Refining a nanobody against an HTH luxR-type protein

The target was an HTH luxR-type domain-containing protein from Slackia equolifaciens, possibly a single domain of it: MPPNDNQQTRSEMDKTASPKDYVDVIGARSEILAEECGLSPREAEIVALIARGRTLKSISEELYISMNTVKTHVSHVYQKCDVHTREELIGLVENTKGV

The starting binder was a nanobody of 123 residues: QVQLVETGGGLVQAGGSLRLSCVASGGTISDYTMGWFRQAPGKERDFVAGIYVSDGDTYYQDSVKGRFTISRDNAKNTVYLQMNSLKPEDTAVYYCKASLDIDPASIPSEGVWGRGTLVTVSS

Predicted complex (target, then binder):
């Protein structure tokens, strides 16, 4: 049984961690921001991917949409959230409360 | 992290042509929005041309449209700026930029820049 003693040597309370270790903070904040800014579901997905550091190319590949569609969605996100750069958008997500 | 090196600058007479190269290492250009900027003495660094390397879409400052062409060669991990019909007001240090931002004309703090290459256009 115990040989989750690895848990003991590494099981500072933090490592066996509360359920909060499973909270997708970026995803949750992105959803709240999407509601606040009136983003479509696809725009909300793109915001979350941007906040996780994905490139435009990888977003296109992951969502199976064209680069032109990604550019259009990101442009609309910038407009709806009143930001002008990727850095500003990421900051807005990070500052969104509720999680 | 990607590193960028510009080459191809030099002295040319008005009406002449130059081709600048921006070779990337430590990263793949198709992951980025790439662009050329220039800075003349006493001026801010200004956007010249940009490209979404993954699909090849290009964008140009109005003053260079029709004279300059940005292009890419993914196999050489290189972006080019072909400059034709050069004018003395094109004289500047030209910088290559790589960025994850959608706007090719932005100057984001996370952007990567080359060291620049000087272009001098004499009248």
């Amino acid at each position: 049984m115990p040989p989750n003693d690895n848990q003991q040597t590494r099981s500072e309370m933090d490592k066996t961690a509360s359920p909060k270790d499973y909270v997708d903070v970026i995803g949750a904040r992105s959803e709240i921001l999407a509601e606040e800014c009136g983003l479509s579901p696809r725009e909300a997905e793109i915001v979350a991917l941007i906040a996780r550091g994905r490139t435009l190319k990888s977003i296109s590949e992951e969502l199976y949409i064209s680069m032109n569609t990604v550019k259009t969605h990101v442009s609309h996100v910038y407009q709806k959230c009143d930001v002008h750069t990727r850095e500003e958008l990421i900051g807005l997500v990070e500052n969104t409360k509720g999680v | 992290q990607v590193q960028l090196v510009e080459t191809g600058g030099g002295l040319v007479q008005a009406g002449g042509s130059l081709r600048l190269s921006c070779v990337a290492s430590g990263g793949t250009i198709s992951d980025y929005t790439m662009g050329w900027f220039r800075q003349a003495p006493g001026k801010e660094r200004d956007f010249v041309a940009g490209i979404y390397v993954s699909d090849g879409d290009t964008y140009y400052q109005d003053s260079v449209k029709g004279r300059f062409t940005i292009s890419r060669d993914n196999a050489k991990n290189t972006v080019y700026l072909q400059m034709n019909s050069l004018k003395p007001e094109d004289t500047a240090v030209y910088y290559c930029k790589a960025s994850l931002d959608i706007d090719p004309a932005s100057i984001p703090s996370e952007g990567v820049w080359g060291r620049g290459t000087l272009v001098t256009v004499s009248s």

The site spanned helical target residues, including Leu56, Lys57, Met67, Lys71, Val74, Tyr78, Arg86 and Glu87, and the loop residues Thr55 and Thr85. All three binder loops, CDR1 to CDR3, reached it. Numbering runs sequentially along each chain rather than by an antibody scheme. All structures and outcomes here were computed, not measured, with each design judged at its predicted interface. Every round made replacements in the incumbent, the best binder so far, and was compared with it.

1. The first replacement was aspartate 101 to serine, in CDR3. Asp101 hydrogen-bonded to the target's Tyr78 and Arg86 backbone and packed against Thr85 and Arg86. The variant was far less likely to bind, by the model, and had no reliable pose. Serine was probably too short to serve both hydrogen-bond partners.

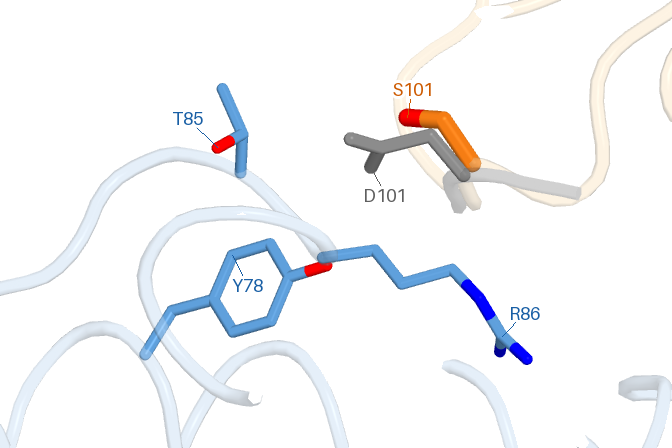
Aspartate 101 to serine on the earlier pose, near Tyr78, Thr85 and Arg86, with the old side chain gray, the new one orange and target residues blue. These views use one predicted model apiece and draw its polar contacts as dashes; some don't hold up in repeat predictions, and the text doesn't count them.

2. Two CDR2 replacements came together: tyrosine 52 to isoleucine and aspartate 55 to serine. Tyr52 lay against the target's Lys71, while Asp55 formed a salt bridge with that lysine and touched Met67. The pair came out far behind in the prediction, with no dependable placement. Losing either the ring or the charge beside Lys71 could have been responsible.

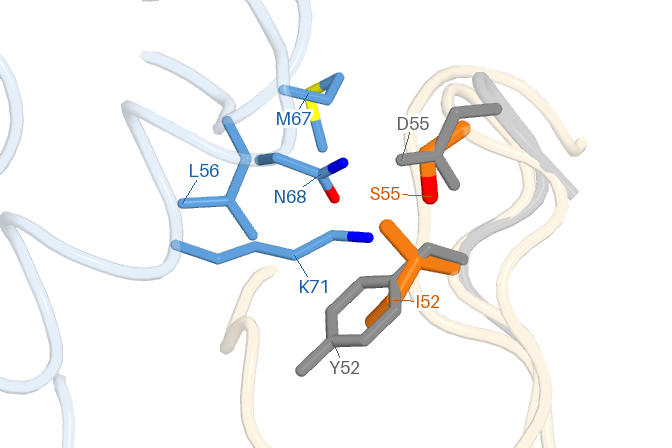
Tyrosine 52 to isoleucine and aspartate 55 to serine on the earlier pose, near the target's Met67 and Lys71.

3. This round changed tyrosine 52 to glutamine and aspartate 57 to tyrosine. Both old residues met the target's Lys71, Tyr52 by packing and Asp57 through a second salt bridge. The design scored far below the incumbent. Its position was uncertain, perhaps because the lysine again lost its flat packing partner and a countercharge.

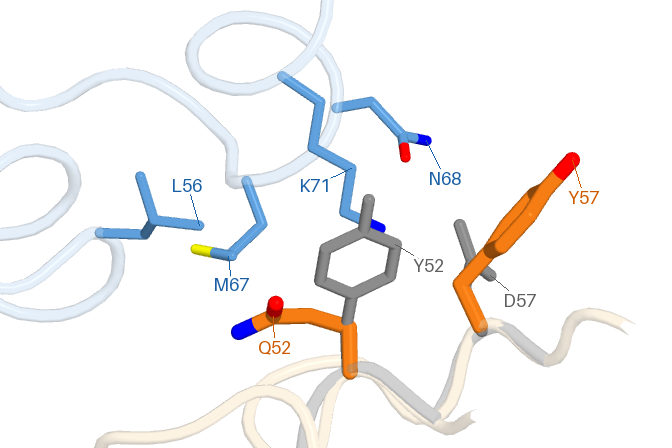
Tyrosine 52 to glutamine and aspartate 57 to tyrosine on the earlier pose, around the target's Lys71.

4. Next came aspartate 31 to leucine, in CDR1, with tyrosine 52 to histidine. Asp31 only grazed the target's Thr55 and Lys57, and Tyr52 rested on Lys71. By the model, binding became much less likely, and no trustworthy complex emerged. Histidine's smaller, polar ring may have covered the lysine poorly, or leucine may have suited its polar surroundings badly.

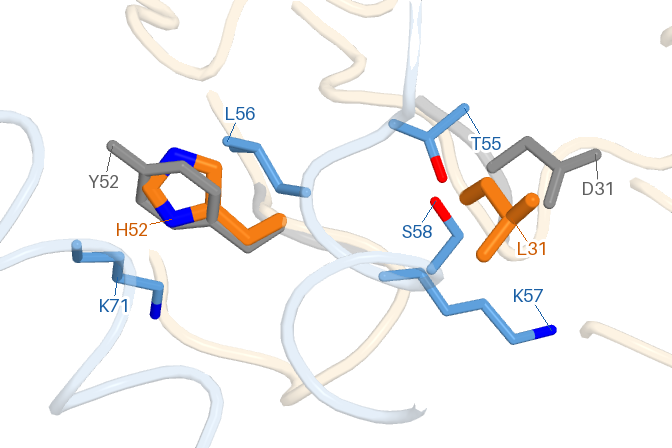
Aspartate 31 to leucine and tyrosine 52 to histidine on the earlier pose, near the target's Thr55, Lys57 and Lys71.

5. The replacements were aspartate 31 to alanine and leucine 100 to alanine. Asp31 sat at the fringe, while Leu100 in CDR3 packed against the target's Thr55 and Arg86. The prediction put the variant far behind and could not place it reliably. Alanine presumably left much of leucine's space empty, though the effect of position 31 could not be separated.

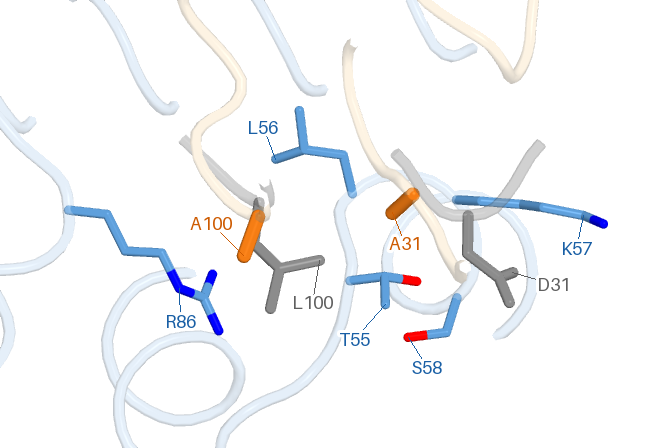
Aspartate 31 to alanine and leucine 100 to alanine on the earlier pose, near the target's Thr55, Lys57 and Arg86.

6. This round changed tyrosine 52 to phenylalanine, at the packing contact with the target's Lys71. The variant scored above the incumbent and took its place. Phe52 still lay against Lys71, so its contacts did not explain the gain. Plausibly the ring suited lysine's hydrocarbon stem, while the hydroxyl had been partly buried without a partner.

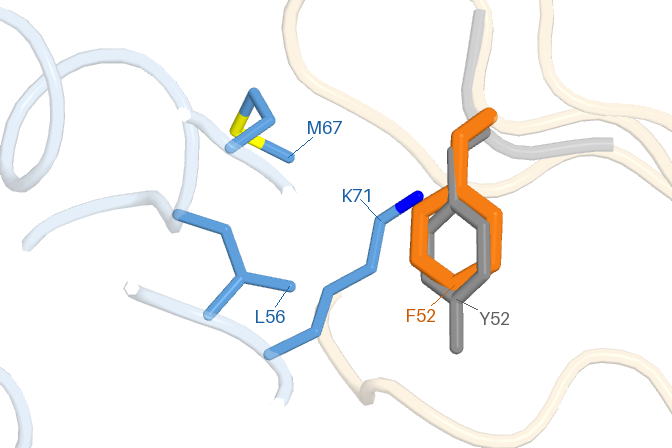
Tyrosine 52 to phenylalanine beside the target's Leu56, Met67 and Lys71.

7. Aspartate 55 to leucine was paired with serine 109 to tyrosine. Asp55 met the target's Lys71 and Met67, and Ser109 in CDR3 hydrogen-bonded to Glu87. This design was much less likely to bind, by the model. No convincing pose was found, possibly because leucine could not form the salt bridge or tyrosine crowded the interface.

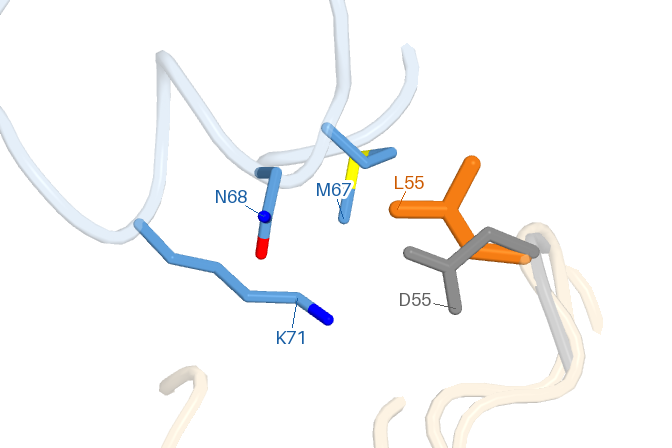
Aspartate 55 to leucine on the earlier pose, near the target's Met67, Asn68 and Lys71.

8. The replacement was glutamate 110 to serine, at a CDR3 residue that brushed the target's Glu87. It scored about level with the incumbent, which stayed. Ser110 hydrogen-bonded to Glu87 through both backbone and side chain. These bonds brought no net advantage, perhaps because water competes well at an exposed edge.

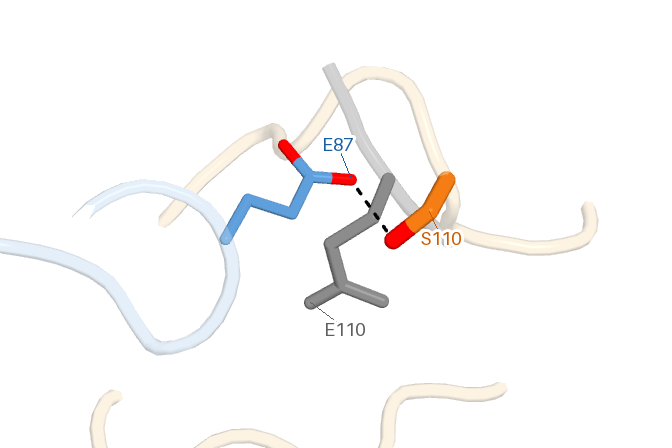
Glutamate 110 to serine beside the target's Glu87.

9. This round combined aspartate 31 to histidine with serine 109 to histidine. Asp31 lightly touched the target's Thr55 and Lys57, and Ser109 bonded to Glu87. The combination fell far behind in the prediction and lacked a credible pose. Either ring may have been too bulky for its position.

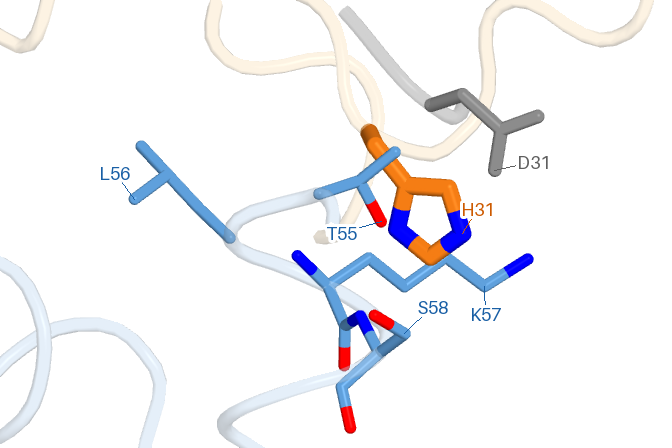
Aspartate 31 to histidine on the earlier pose, near the target's Thr55 and Lys57.

10. Serine 54 to proline, in CDR2, came with leucine 100 to phenylalanine. Ser54 leaned on the target's Lys57, and Leu100 on Thr55 and Arg86. The result scored far below the incumbent. Phe100 kept leucine's partners, but Pro54 met Met67 instead of Lys57, and Phe52 also reached Met67. The binder's Asp101 stopped packing on Tyr78, and its Ile102 on Lys71, suggesting that the rigid proline or larger ring had shifted the loops.

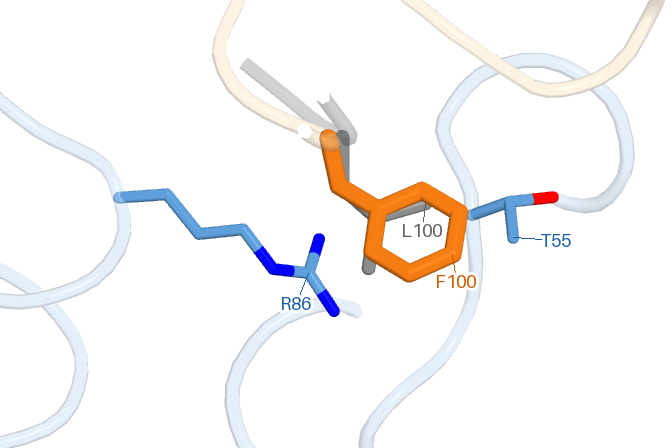
Leucine 100 to phenylalanine beside the target's Thr55 and Arg86.

11. The next pair was phenylalanine 52 to leucine and serine 109 to aspartate, whose old side chains met the target's Lys71 and Glu87, respectively. The model made binding far less likely and gave no settled pose. Leucine lacked the flat ring, and aspartate may have repelled Glu87.

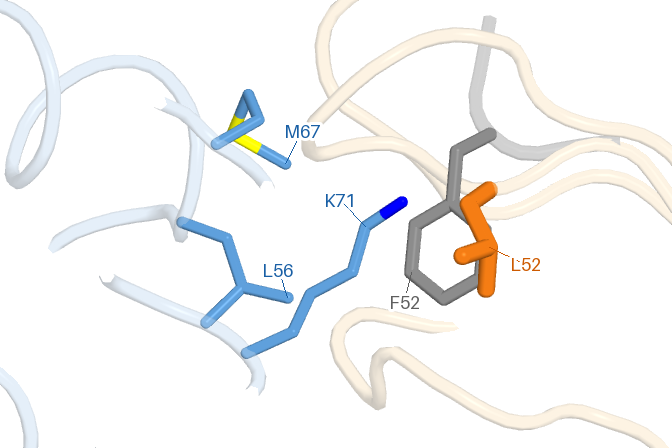
Phenylalanine 52 to leucine on the earlier pose, near the target's Leu56, Met67 and Lys71.

12. This round changed leucine 100 to threonine, where the binder packed against the target's Thr55 and Arg86. The variant came out far behind in the prediction. Thr100 merely skimmed Leu56 and Arg86, while Phe52 picked up Met67. The shorter, more polar side chain apparently could not fill leucine's space.

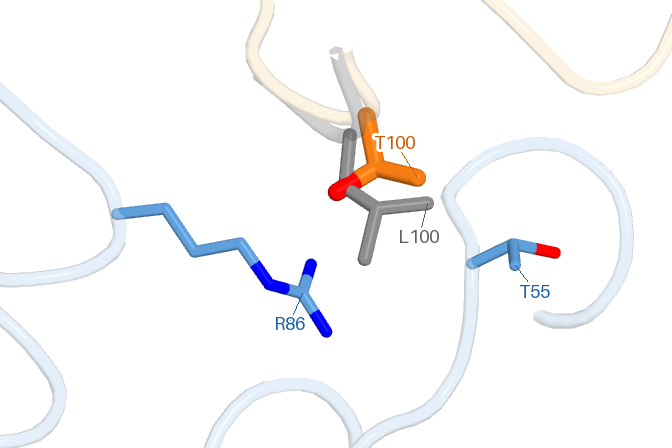
Leucine 100 to threonine beside the target's Thr55 and Arg86.

13. The replacements were aspartate 101 to glutamate and serine 109 to glutamate. Asp101 engaged the target's Tyr78, Thr85 and Arg86, and Ser109 bonded to Glu87. The design scored below the incumbent. Glu101 kept both hydrogen bonds but no longer packed on Tyr78, and Glu109 made no lasting contact. Extra length at 101, or negative charge near Glu87, might explain the loss.

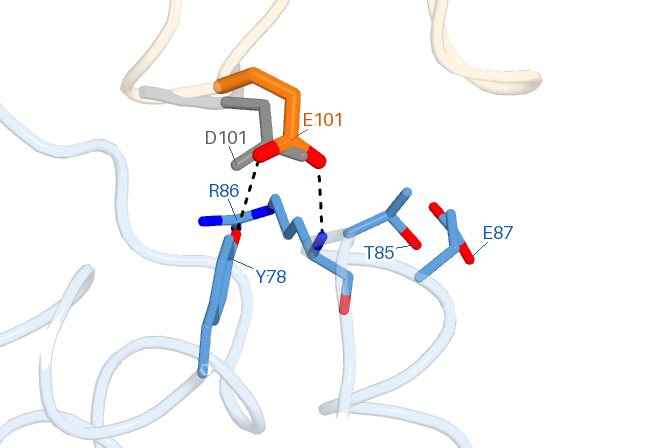
Aspartate 101 to glutamate among the target's Tyr78, Thr85, Arg86 and Glu87.

14. Isoleucine 102 to valine accompanied proline 108 to arginine, both in CDR3. Ile102 nestled among the target's Leu56, Lys71, Val74, Ser75 and Tyr78, while Pro108 had no regular partner. The variant was more likely to bind, by the model, and became the incumbent. Val102 kept every contact except Ser75, and Arg108 just reached Thr85. Ser109 traded its Glu87 bond for packing on Thr85, and Asp101 came close to the like-charged Glu87. These contacts offered no clear explanation, and neither replacement could be credited alone.

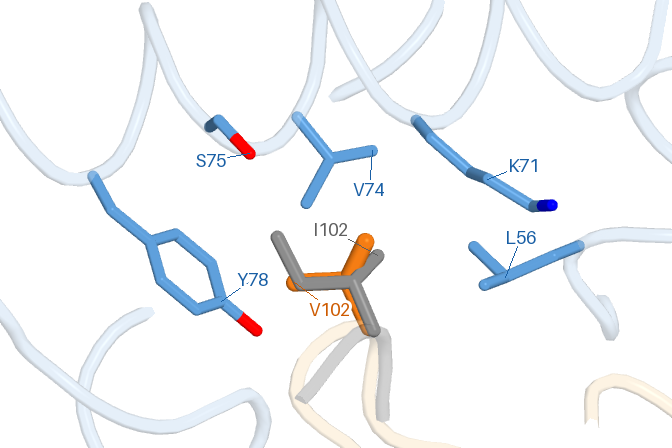
Isoleucine 102 to valine among the target's Leu56, Lys71, Val74, Ser75 and Tyr78.

15. This round changed serine 30 to aspartate, in CDR1, and aspartate 103 to asparagine, in CDR3. Ser30 by then only grazed the target's Lys57, and Asp103 had no consistent contact. The pair came out ahead in the prediction and was carried forward. Neither new residue steadily touched the target, but the binder's Asp31 now hydrogen-bonded to Thr55 and packed on Thr55 and Lys57, while Asp101 lost its packing on Arg86. The benefit was probably indirect, perhaps through a better seated CDR1.

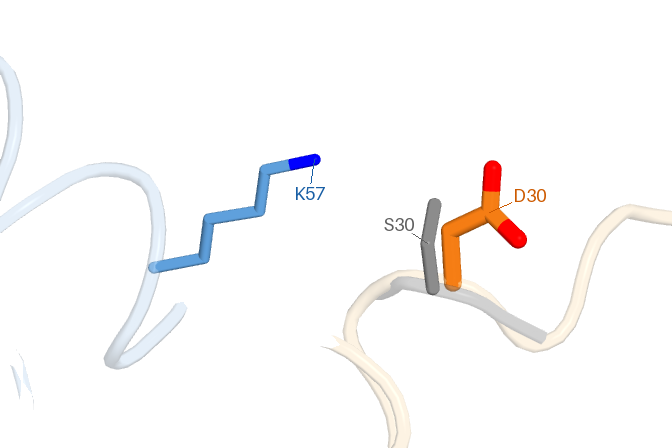
Serine 30 to aspartate near the target's Lys57.

16. Aspartate 57 to glycine came with glutamate 110 to aspartate. Asp57 formed a salt bridge with the target's Lys71, and Glu110 now packed on Glu87 and bonded to it through the backbone, despite their like charges. The variant scored far below the incumbent and could not be placed with confidence. The lost salt bridge was a plausible cause, although shortening residue 110 may have contributed.

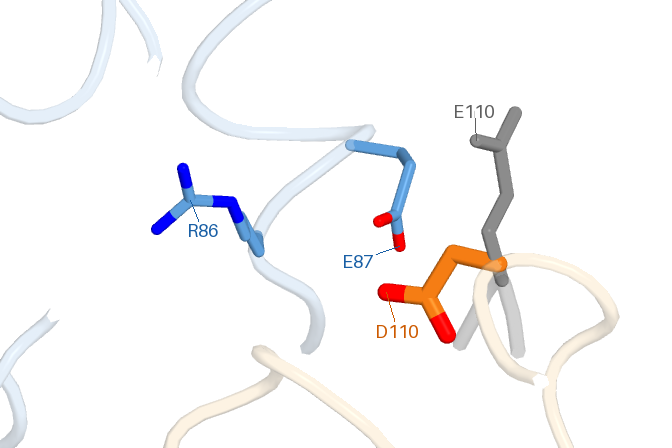
Glutamate 110 to aspartate on the earlier pose, near the target's Arg86 and Glu87.

The best design overall came from round 15 and carried Asp30, Phe52, Val102, Asn103 and Arg108. It scored far above the start, with a confidently predicted interface: QVQLVETGGGLVQAGGSLRLSCVASGGTIDDYTMGWFRQAPGKERDFVAGIFVSDGDTYYQDSVKGRFTISRDNAKNTVYLQMNSLKPEDTAVYYCKASLDVNPASIRSEGVWGRGTLVTVSS

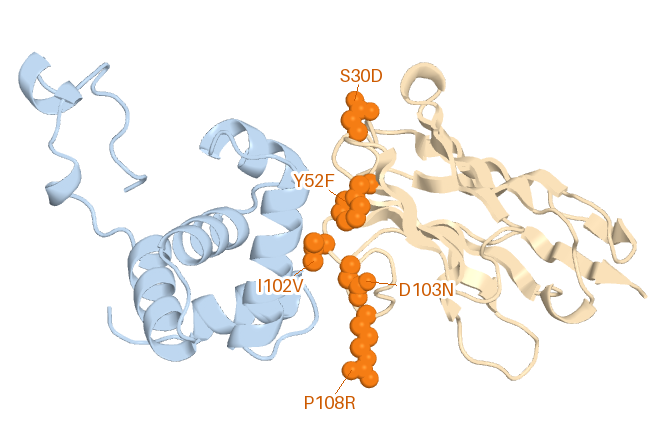
The final complex, with the target pale blue, the binder pale orange and side chains that differ from the start as orange spheres.

Against this target, the predictions favored surrounding Lys71 with a phenylalanine at binder position 52 and aspartates at 55 and 57. In CDR3, they favored leucine at 100 against the target's Thr55 and Arg86, aspartate at 101 bonding to Tyr78 and the Arg86 backbone, and a compact hydrophobic residue at 102 among Leu56, Val74 and Tyr78. The binder's Asp31 and Ser54 completed the contacts around Thr55 and Lys57. The clearest changes to avoid were serine at 101 and threonine at 100, each tested alone. Paired replacements also argued, less decisively, against removing the acids beside the target's Lys71, giving up the phenyl ring at 52, or exchanging the small Ser109 for a bulky or acidic side chain.